Interviewer: The target is the IrrE N-terminal-like domain-containing protein from Weissella.

Target sequence: MIQTVISKLNSIARQCGIVIIKVNAGIHDPDVAIVEDKVIFMNVSFKTKFSYAFRLAHELAHLIDGDTGSQGVYAFSPYSKKIEERHAHEFALNFLAALFFQDTPVEYRNYVNFMDVLGLPAYFEDMSREAVMQV

Starting minibinder: MLTEKEKEIKLIKKALRVLAKAIKKLKKQLKANGNDPEKSPNLKQLIKILEGQYGIFIKILNQ

Computed backbone of the complex, before any changes:
Amino acid sequence: MIQTVISKLNSIARQCGIVIIKVNAGIHDPDVAIVEDKVIFMNVSFKTKFSYAFRLAHELAHLIDGDTGSQGVYAFSPYSKKIEERHAHEFALNFLAALFFQDTPVEYRNYVNFMDVLGLPAYFEDMSREAVMQV
Amino acid sequence: MLTEKEKEIKLIKKALRVLAKAIKKLKKQLKANGNDPEKSPNLKQLIKILEGQYGIFIKILNQ
Repeated sequence: MIQTVISKLNSIARQCGIVIIKVNAGIHDPDVAIVEDKVIFMNVSFKTKFSYAFRLAHELAHLIDGDTGSQGVYAFSPYSKKIEERHAHEFALNFLAALFFQDTPVEYRNYVNFMDVLGLPAYFEDMSREAVMQV
Repeated sequence: MLTEKEKEIKLIKKALRVLAKAIKKLKKQLKANGNDPEKSPNLKQLIKILEGQYGIFIKILNQ
């Protein structure tokens, strides 16, 4: 499941002209998206509970759905209250929920399992439930 | 035609070009903001992150 999601995310990046470059930086260094050059630096040493899939989807959101943002460079900032970060969360969760549940009747969609697989803390519960329900 | 090593070197060189340009732009933005904390939230931290990544790719290239 999760590797299939990552493969689809890589395919979307390729279709949009986005280059993903992996780096082994410090364990506290976030992933980075650079809007002008359409490049995402994924820190494979990043020690975090957030899954690689969610982190990649979030950074892709900045590059694909960035017409609401004014920044040229984004660091993975999952607890930021900025509007651009909220929009990136919503885009990422909506896209990932579609990949998980597009063939699942709404009564059987387990958003708690979705959160667990993606490494999402309780802070994301309302957004995750909404994303899963509106697939 | 390109070996795996040569493909890696091309990717590293792309990373360096992208990082250098981004660092330069962020430093210009920091100066243009006049060090106003509301206009420059985390710009210094972003520059530090990118400079760290740049240094890592430089070390790999020089091996």

All structures and outcomes here are computed predictions, not laboratory measurements.

The first mutant is L50I, in the binder's second helix, where Leu50 rests against target Val32. Does it disrupt association?

Designer: Yes, predicted association is severely disrupted, and no reliable bound structure emerges. Isoleucine branches closer to the backbone than leucine, so shape probably matters here. The starting sequence remains the working design.

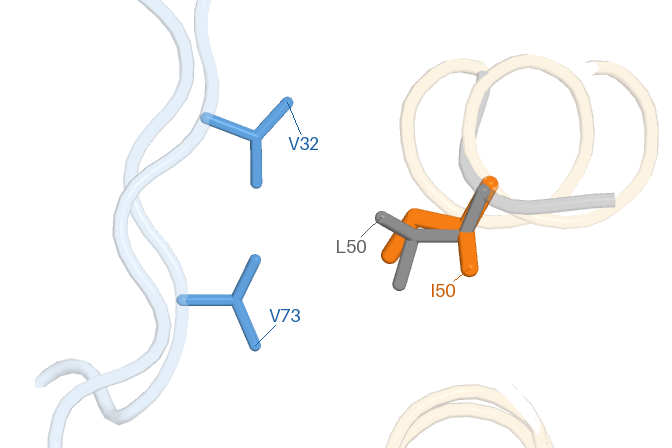
L50I is laid onto the earlier design's pose, with the old side chain gray, the new one orange, and target Val32 and Val73 blue. These views use one predicted model apiece and draw its polar contacts as dashes; the text goes by what most predictions agree on, which may be fewer bonds.

Interviewer: L11I+I49V+F57W changes binder Leu11, on target Ile21; binder Ile49, on target Pro30; and binder Phe57, on target Ile21, Val23 and Phe41. Would it bind better or worse?

Designer: Far worse, by prediction, so it is dropped. Its placement is uncertain, and none of the three substitutions can be singled out.

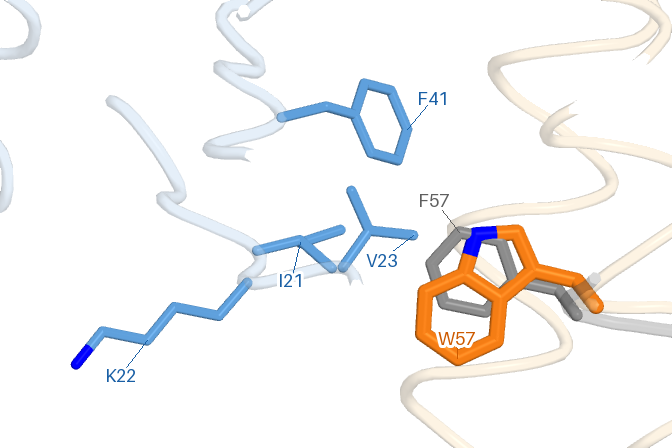
F57W is shown with target Ile21, Lys22, Val23 and Phe41.

Interviewer: In the first helix, binder Lys14 touches target Val19. Does K14F make the binder stick better?

Designer: Yes, predicted binding improves, and K14F joins the working design. The ring reaches target Val19, Ile21 and Val39, although binder Ala15 loses its contact with Ile21. Phenylalanine probably covers these nonpolar strand residues better than a charged side chain does.

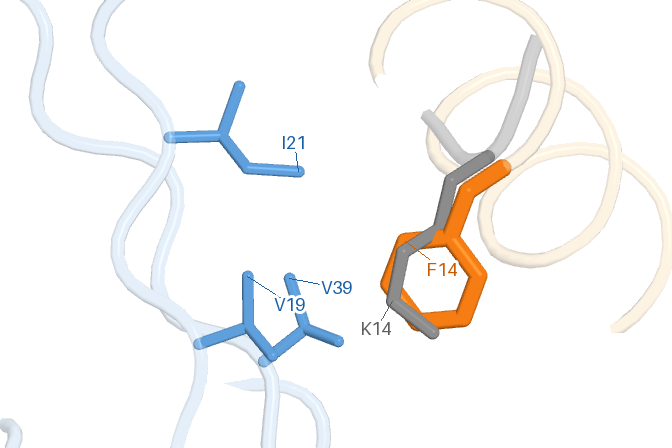
K14F is shown with target Val19, Ile21 and Val39.

Interviewer: Binder Val18 sits against target Ile34, Asp37, Val39 and Phe41, binder Ala22 against target Ile34, and binder Ile56 against target Val23 and Ala25. Does V18S+A22W+I56L leave binding intact?

Designer: No, predicted binding is badly impaired, with no dependable structure for the complex. Serine may give up nonpolar packing and tryptophan may crowd the interface, but their effects aren't separated.

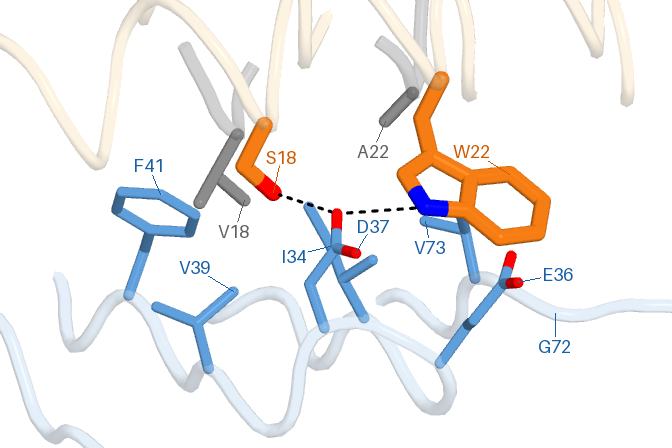
V18S and A22W are shown with target Ile34, Asp37, Val39, Phe41 and Val73.

Interviewer: Binder Lys48, in the second helix, has no lasting contact with the target. How does K48R stack up against the working design?

Designer: Ahead of it in predicted binding, so it is carried forward. The arginine forms a salt bridge with Asp29 in a target loop. The charge is unchanged, so its longer reach and broader charged group probably make the pairing possible.

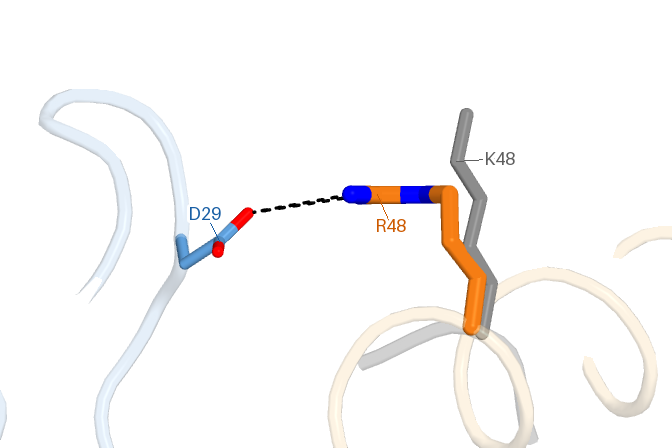
K48R is shown with target Asp29.

Interviewer: R48V replaces that arginine, the partner of target Asp29. Where does this mutant stand?

Designer: Behind the working design in computed binding, so arginine stays. Valine makes no stable contact with the target, and losing the salt bridge is the likely cost.

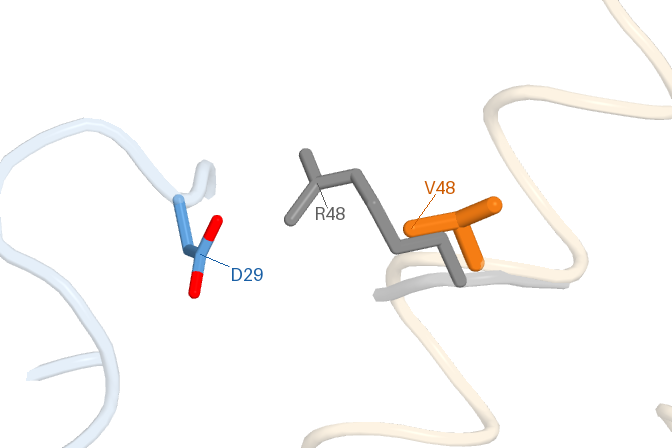
R48V is shown with target Asp29.

Interviewer: Binder Ile56 lies on target Val23 and Ala25. Does I56V disrupt association?

Designer: No, predicted association is about the same. Valine keeps target Val23 and touches Asn24 in place of Ala25, suggesting that this spot beside a loop tolerates a slightly smaller side chain. The working design keeps isoleucine.

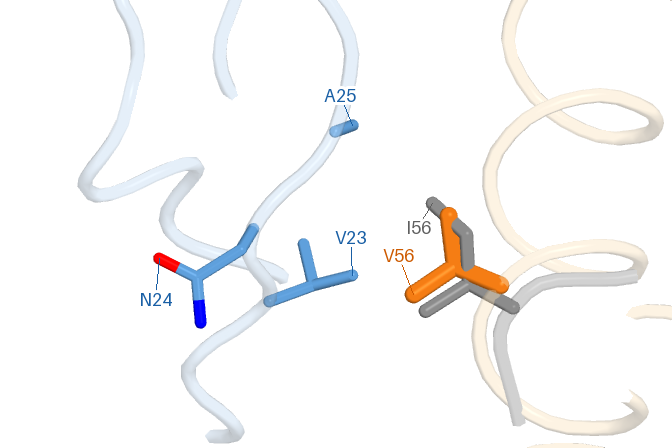
I56V is shown with target Val23, Asn24 and Ala25.

Interviewer: V18S+L46K+F57K replaces binder Val18 and Phe57, both on the patch around target Phe41, and binder Leu46, on target Val73. Would it bind better or worse?

Designer: Much worse, the prediction says. Binder Ser18 hydrogen-bonds to target Asp37 but loses the nonpolar contacts. Binder Lys46 still touches target Val73 and hydrogen-bonds to its backbone and to target Gln71, while binder Lys57 only grazes the surface. Binder Phe14 also loses target Ile21, and binder Gln53 and Ile56 lose target Val23. The new hydrogen bonds apparently cannot repay the combined loss of packing.

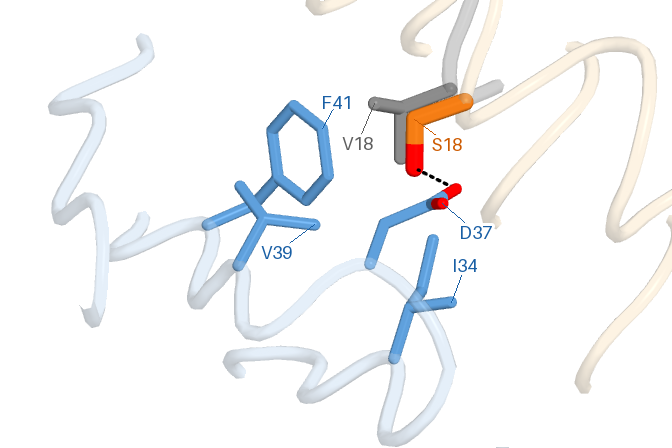
V18S is shown with target Ile34, Asp37, Val39 and Phe41.

Interviewer: Binder Ile49 leans on Pro30 in a target loop. Does I49M make the binder stick better?

Designer: No, it is expected to bind far worse. No trustworthy bound arrangement appears, so contacts can't explain it. Perhaps flexible methionine is a poor substitute for a compact, branched side chain against the proline ring.

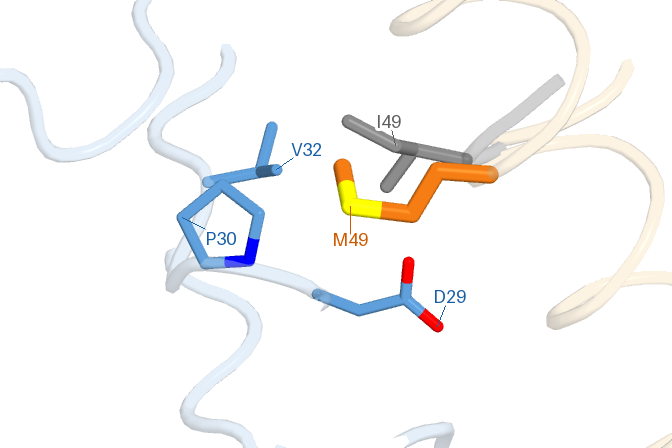
I49M is shown with target Asp29, Pro30 and Val32.

Interviewer: R48L returns to binder Arg48, which pairs with target Asp29. Does it leave binding intact?

Designer: No, modelled binding falls sharply. Like valine, leucine cannot form the salt bridge and finds no consistent contact. That probably accounts for some of the loss, but the contacts don't explain why leucine fares worse than valine.

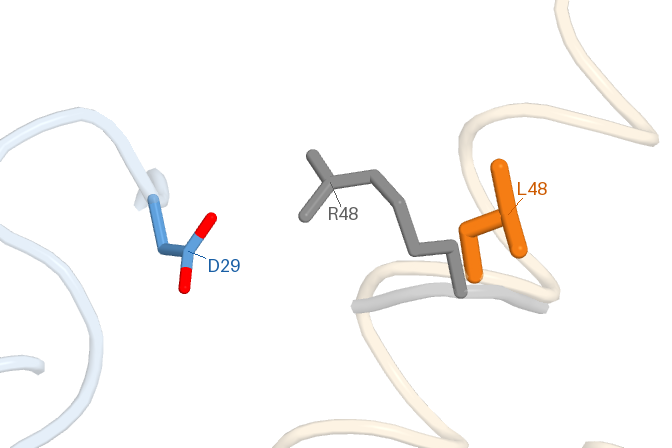
R48L is shown with target Asp29.

Interviewer: K5R+L11I+A20G lies wholly in the first helix. Binder Leu11 touches target Ile21, while binder Lys5 and Ala20 have no regular partner on the target. How does it stack up?

Designer: Far behind the working design in predicted binding. Binder Ile11 only brushes target Ile21, and the other two positions still make no firm contact. Looser packing could contribute, as could glycine's tendency to destabilize a helix.

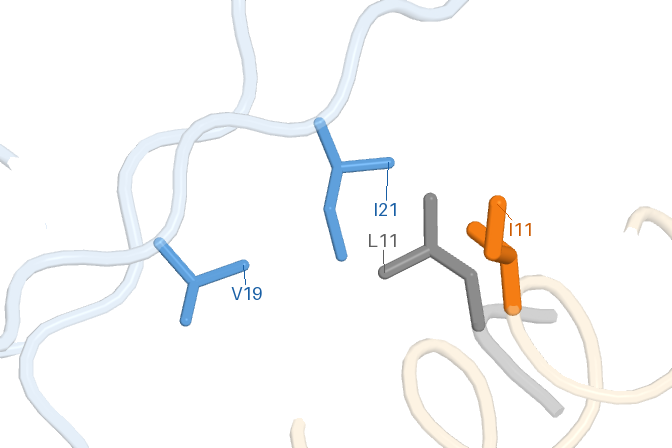
L11I is shown with target Val19 and Ile21.

Interviewer: Binder Lys21 forms salt bridges with target Glu36 and Asp37. Where does K21I stand relative to the working design?

Designer: A long way behind on predicted binding. Isoleucine doesn't engage the target, and binder Val18 loses its contact with target Ile34. The acidic pair seems to need a positive partner, which may also help seat the neighboring helix turn.

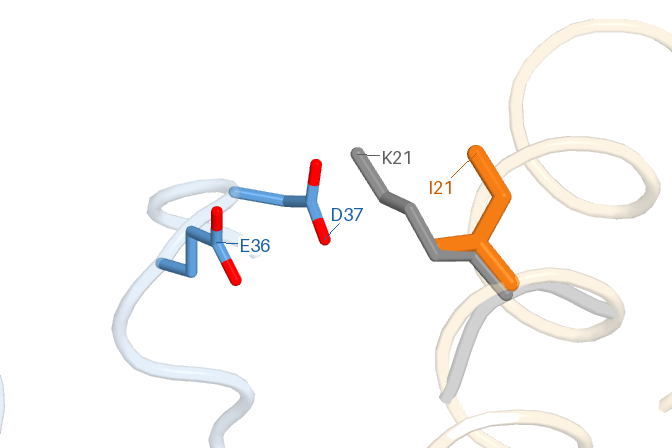
K21I is shown with target Glu36 and Asp37.

Interviewer: Binder Ala15 and Leu19 both touch target Phe41, and binder Ile49 touches target Pro30. Does A15Y+L19T+I49F disrupt association?

Designer: Yes, heavily, according to the prediction, and the binder can't be placed with confidence. Two new rings may overfill the interface while threonine offers less nonpolar surface, but the blame can't be divided.

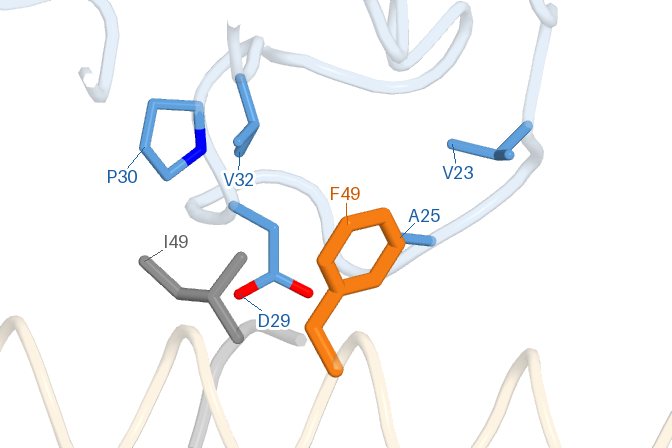
I49F is shown with target Val23, Ala25, Asp29, Pro30 and Val32.

Interviewer: Binder Ala22 sits against target Ile34. Would A22M bind better or worse?

Designer: It is predicted to bind far worse. Methionine keeps target Ile34 and adds Val73, so the contacts alone don't explain the drop. The space may suit only a small residue, which would also fit the earlier mutant containing A22W.

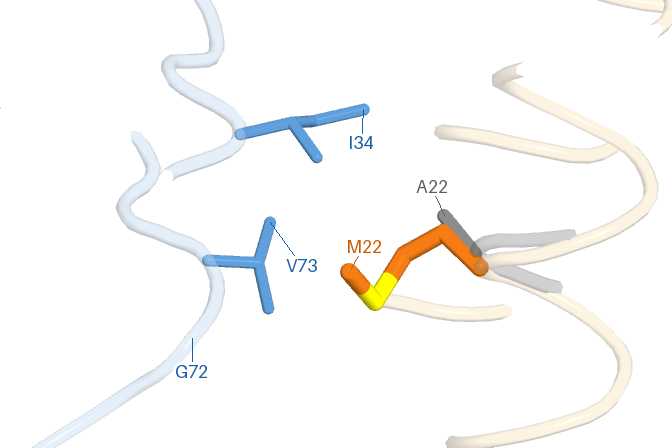
A22M is shown with target Ile34, Gly72 and Val73.

Interviewer: Binder Lys21 pairs with target Glu36 and Asp37, binder Lys25 pairs with that same glutamate, and binder Gln53 lies on target Val23 and Phe41. Does K21F+K25H+Q53A improve binding?

Designer: No, predicted binding is much weaker, and no convincing complex emerges. Removing both lysines from the acidic patch is a plausible cause, in line with K21I, though Q53A may contribute.

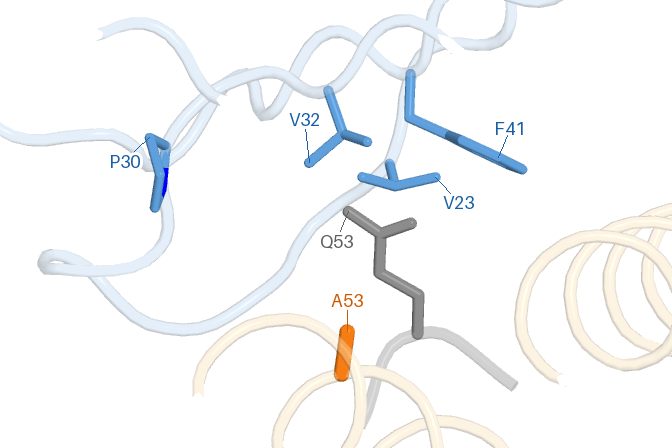
Q53A is shown with target Val23, Pro30, Val32 and Phe41.

Interviewer: L50F puts a ring where binder Leu50 meets target Val32. Does it leave binding intact?

Designer: No, computed binding is greatly impaired, and the bound position is unresolved. Both isoleucine and phenylalanine do poorly here, so I infer that the site depends on leucine's shape as well as its hydrophobicity.

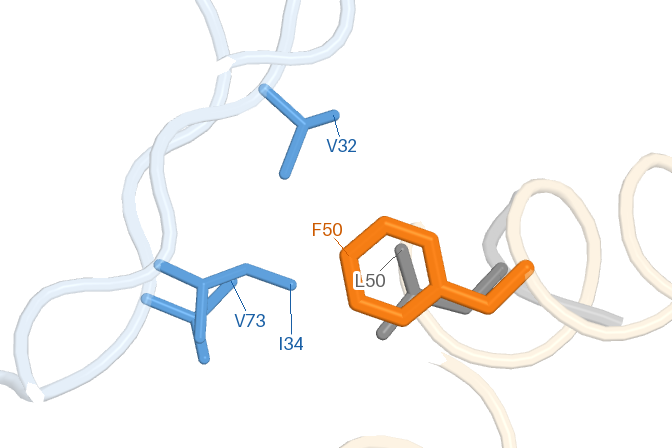
L50F is shown with target Val32, Ile34 and Val73.

Interviewer: Q53M changes only binder Gln53, on target Val23 and Phe41. How does it compare with the working design?

Designer: Roughly level in predicted binding, so it isn't adopted. Methionine touches the same two residues, which suggests that the glutamine amide is dispensable and that merely making this position nonpolar gains little.

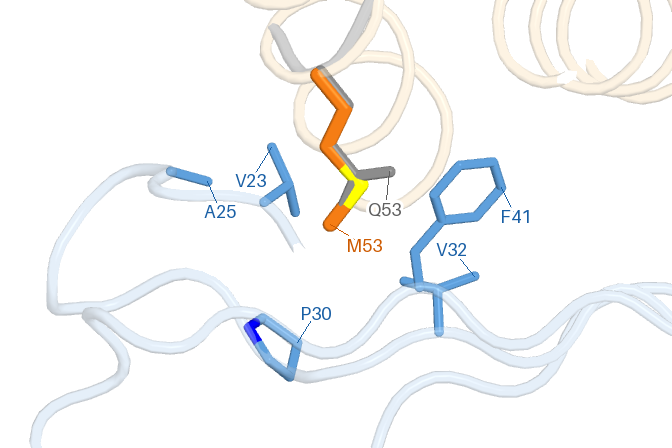
Q53M is shown with target Val23, Ala25, Pro30, Val32 and Phe41.

Interviewer: E4P+S40A+Q53F changes that same glutamine, plus binder Glu4 in the first helix and Ser40 in the second, neither in sustained contact with the target. Where does it stand?

Designer: Ahead in predicted binding, and all three substitutions are kept. Binder Phe53 retains target Val23 and Phe41 and adds Ala25 and Val32, while binder Pro4 and Ala40 stay out of the interface. The ring's wider coverage is a plausible reason, but no mutant isolates it, so the gain belongs to the set.

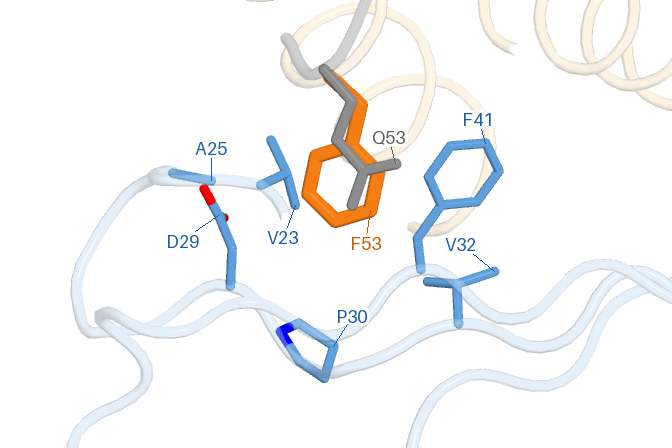
Q53F is shown with target Val23, Ala25, Asp29, Pro30, Val32 and Phe41.

Interviewer: Which design is best overall?

Designer: The one carrying E4P+K14F+S40A+K48R+Q53F. It is predicted to bind far better than the start, with a confidently modelled interface.

Final sequence: MLTPKEKEIKLIKFALRVLAKAIKKLKKQLKANGNDPEKAPNLKQLIRILEGFYGIFIKILNQ

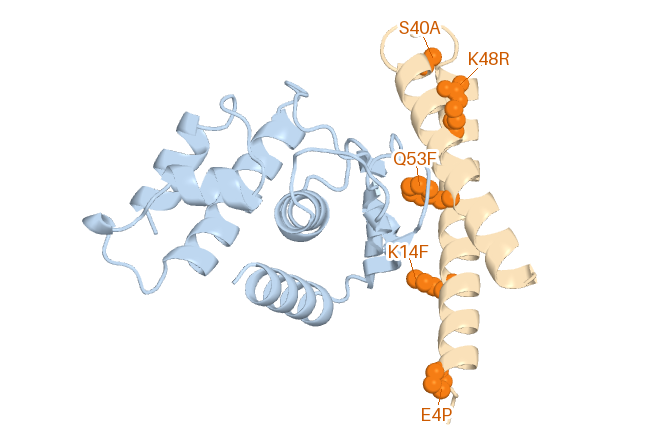
The whole final complex is shown with the target pale blue, the binder pale orange, and side chains that differ from the start as orange spheres.

Interviewer: What does this target want from a binder?

Designer: The predictions favor two helices laying nonpolar side chains over the target's strands, around Ile21, Val23, Val32, Ile34 and Phe41. On the binder, Val18 and Phe57 each span several target residues, supported by Leu11, Ala15, Leu19, Leu26 and Leu46. Phenylalanine is favored at binder position 14 and, less certainly, at 53, while 56 accepts isoleucine or valine.

They also favor positive charge facing the acidic residues: binder Lys21 at target Glu36 and Asp37, and binder Lys25 at Glu36. Arginine is the best residue tried at binder position 48, although its salt bridge to target Asp29 is not among the final design's contacts.

The changes to avoid, by these predictions, are replacing binder Lys21 or Arg48 with nonpolar residues, making the central packing residues polar, enlarging binder Ala22, and reshaping binder Ile49 or Leu50. At those last two positions, even a conservative substitution carries a large predicted cost.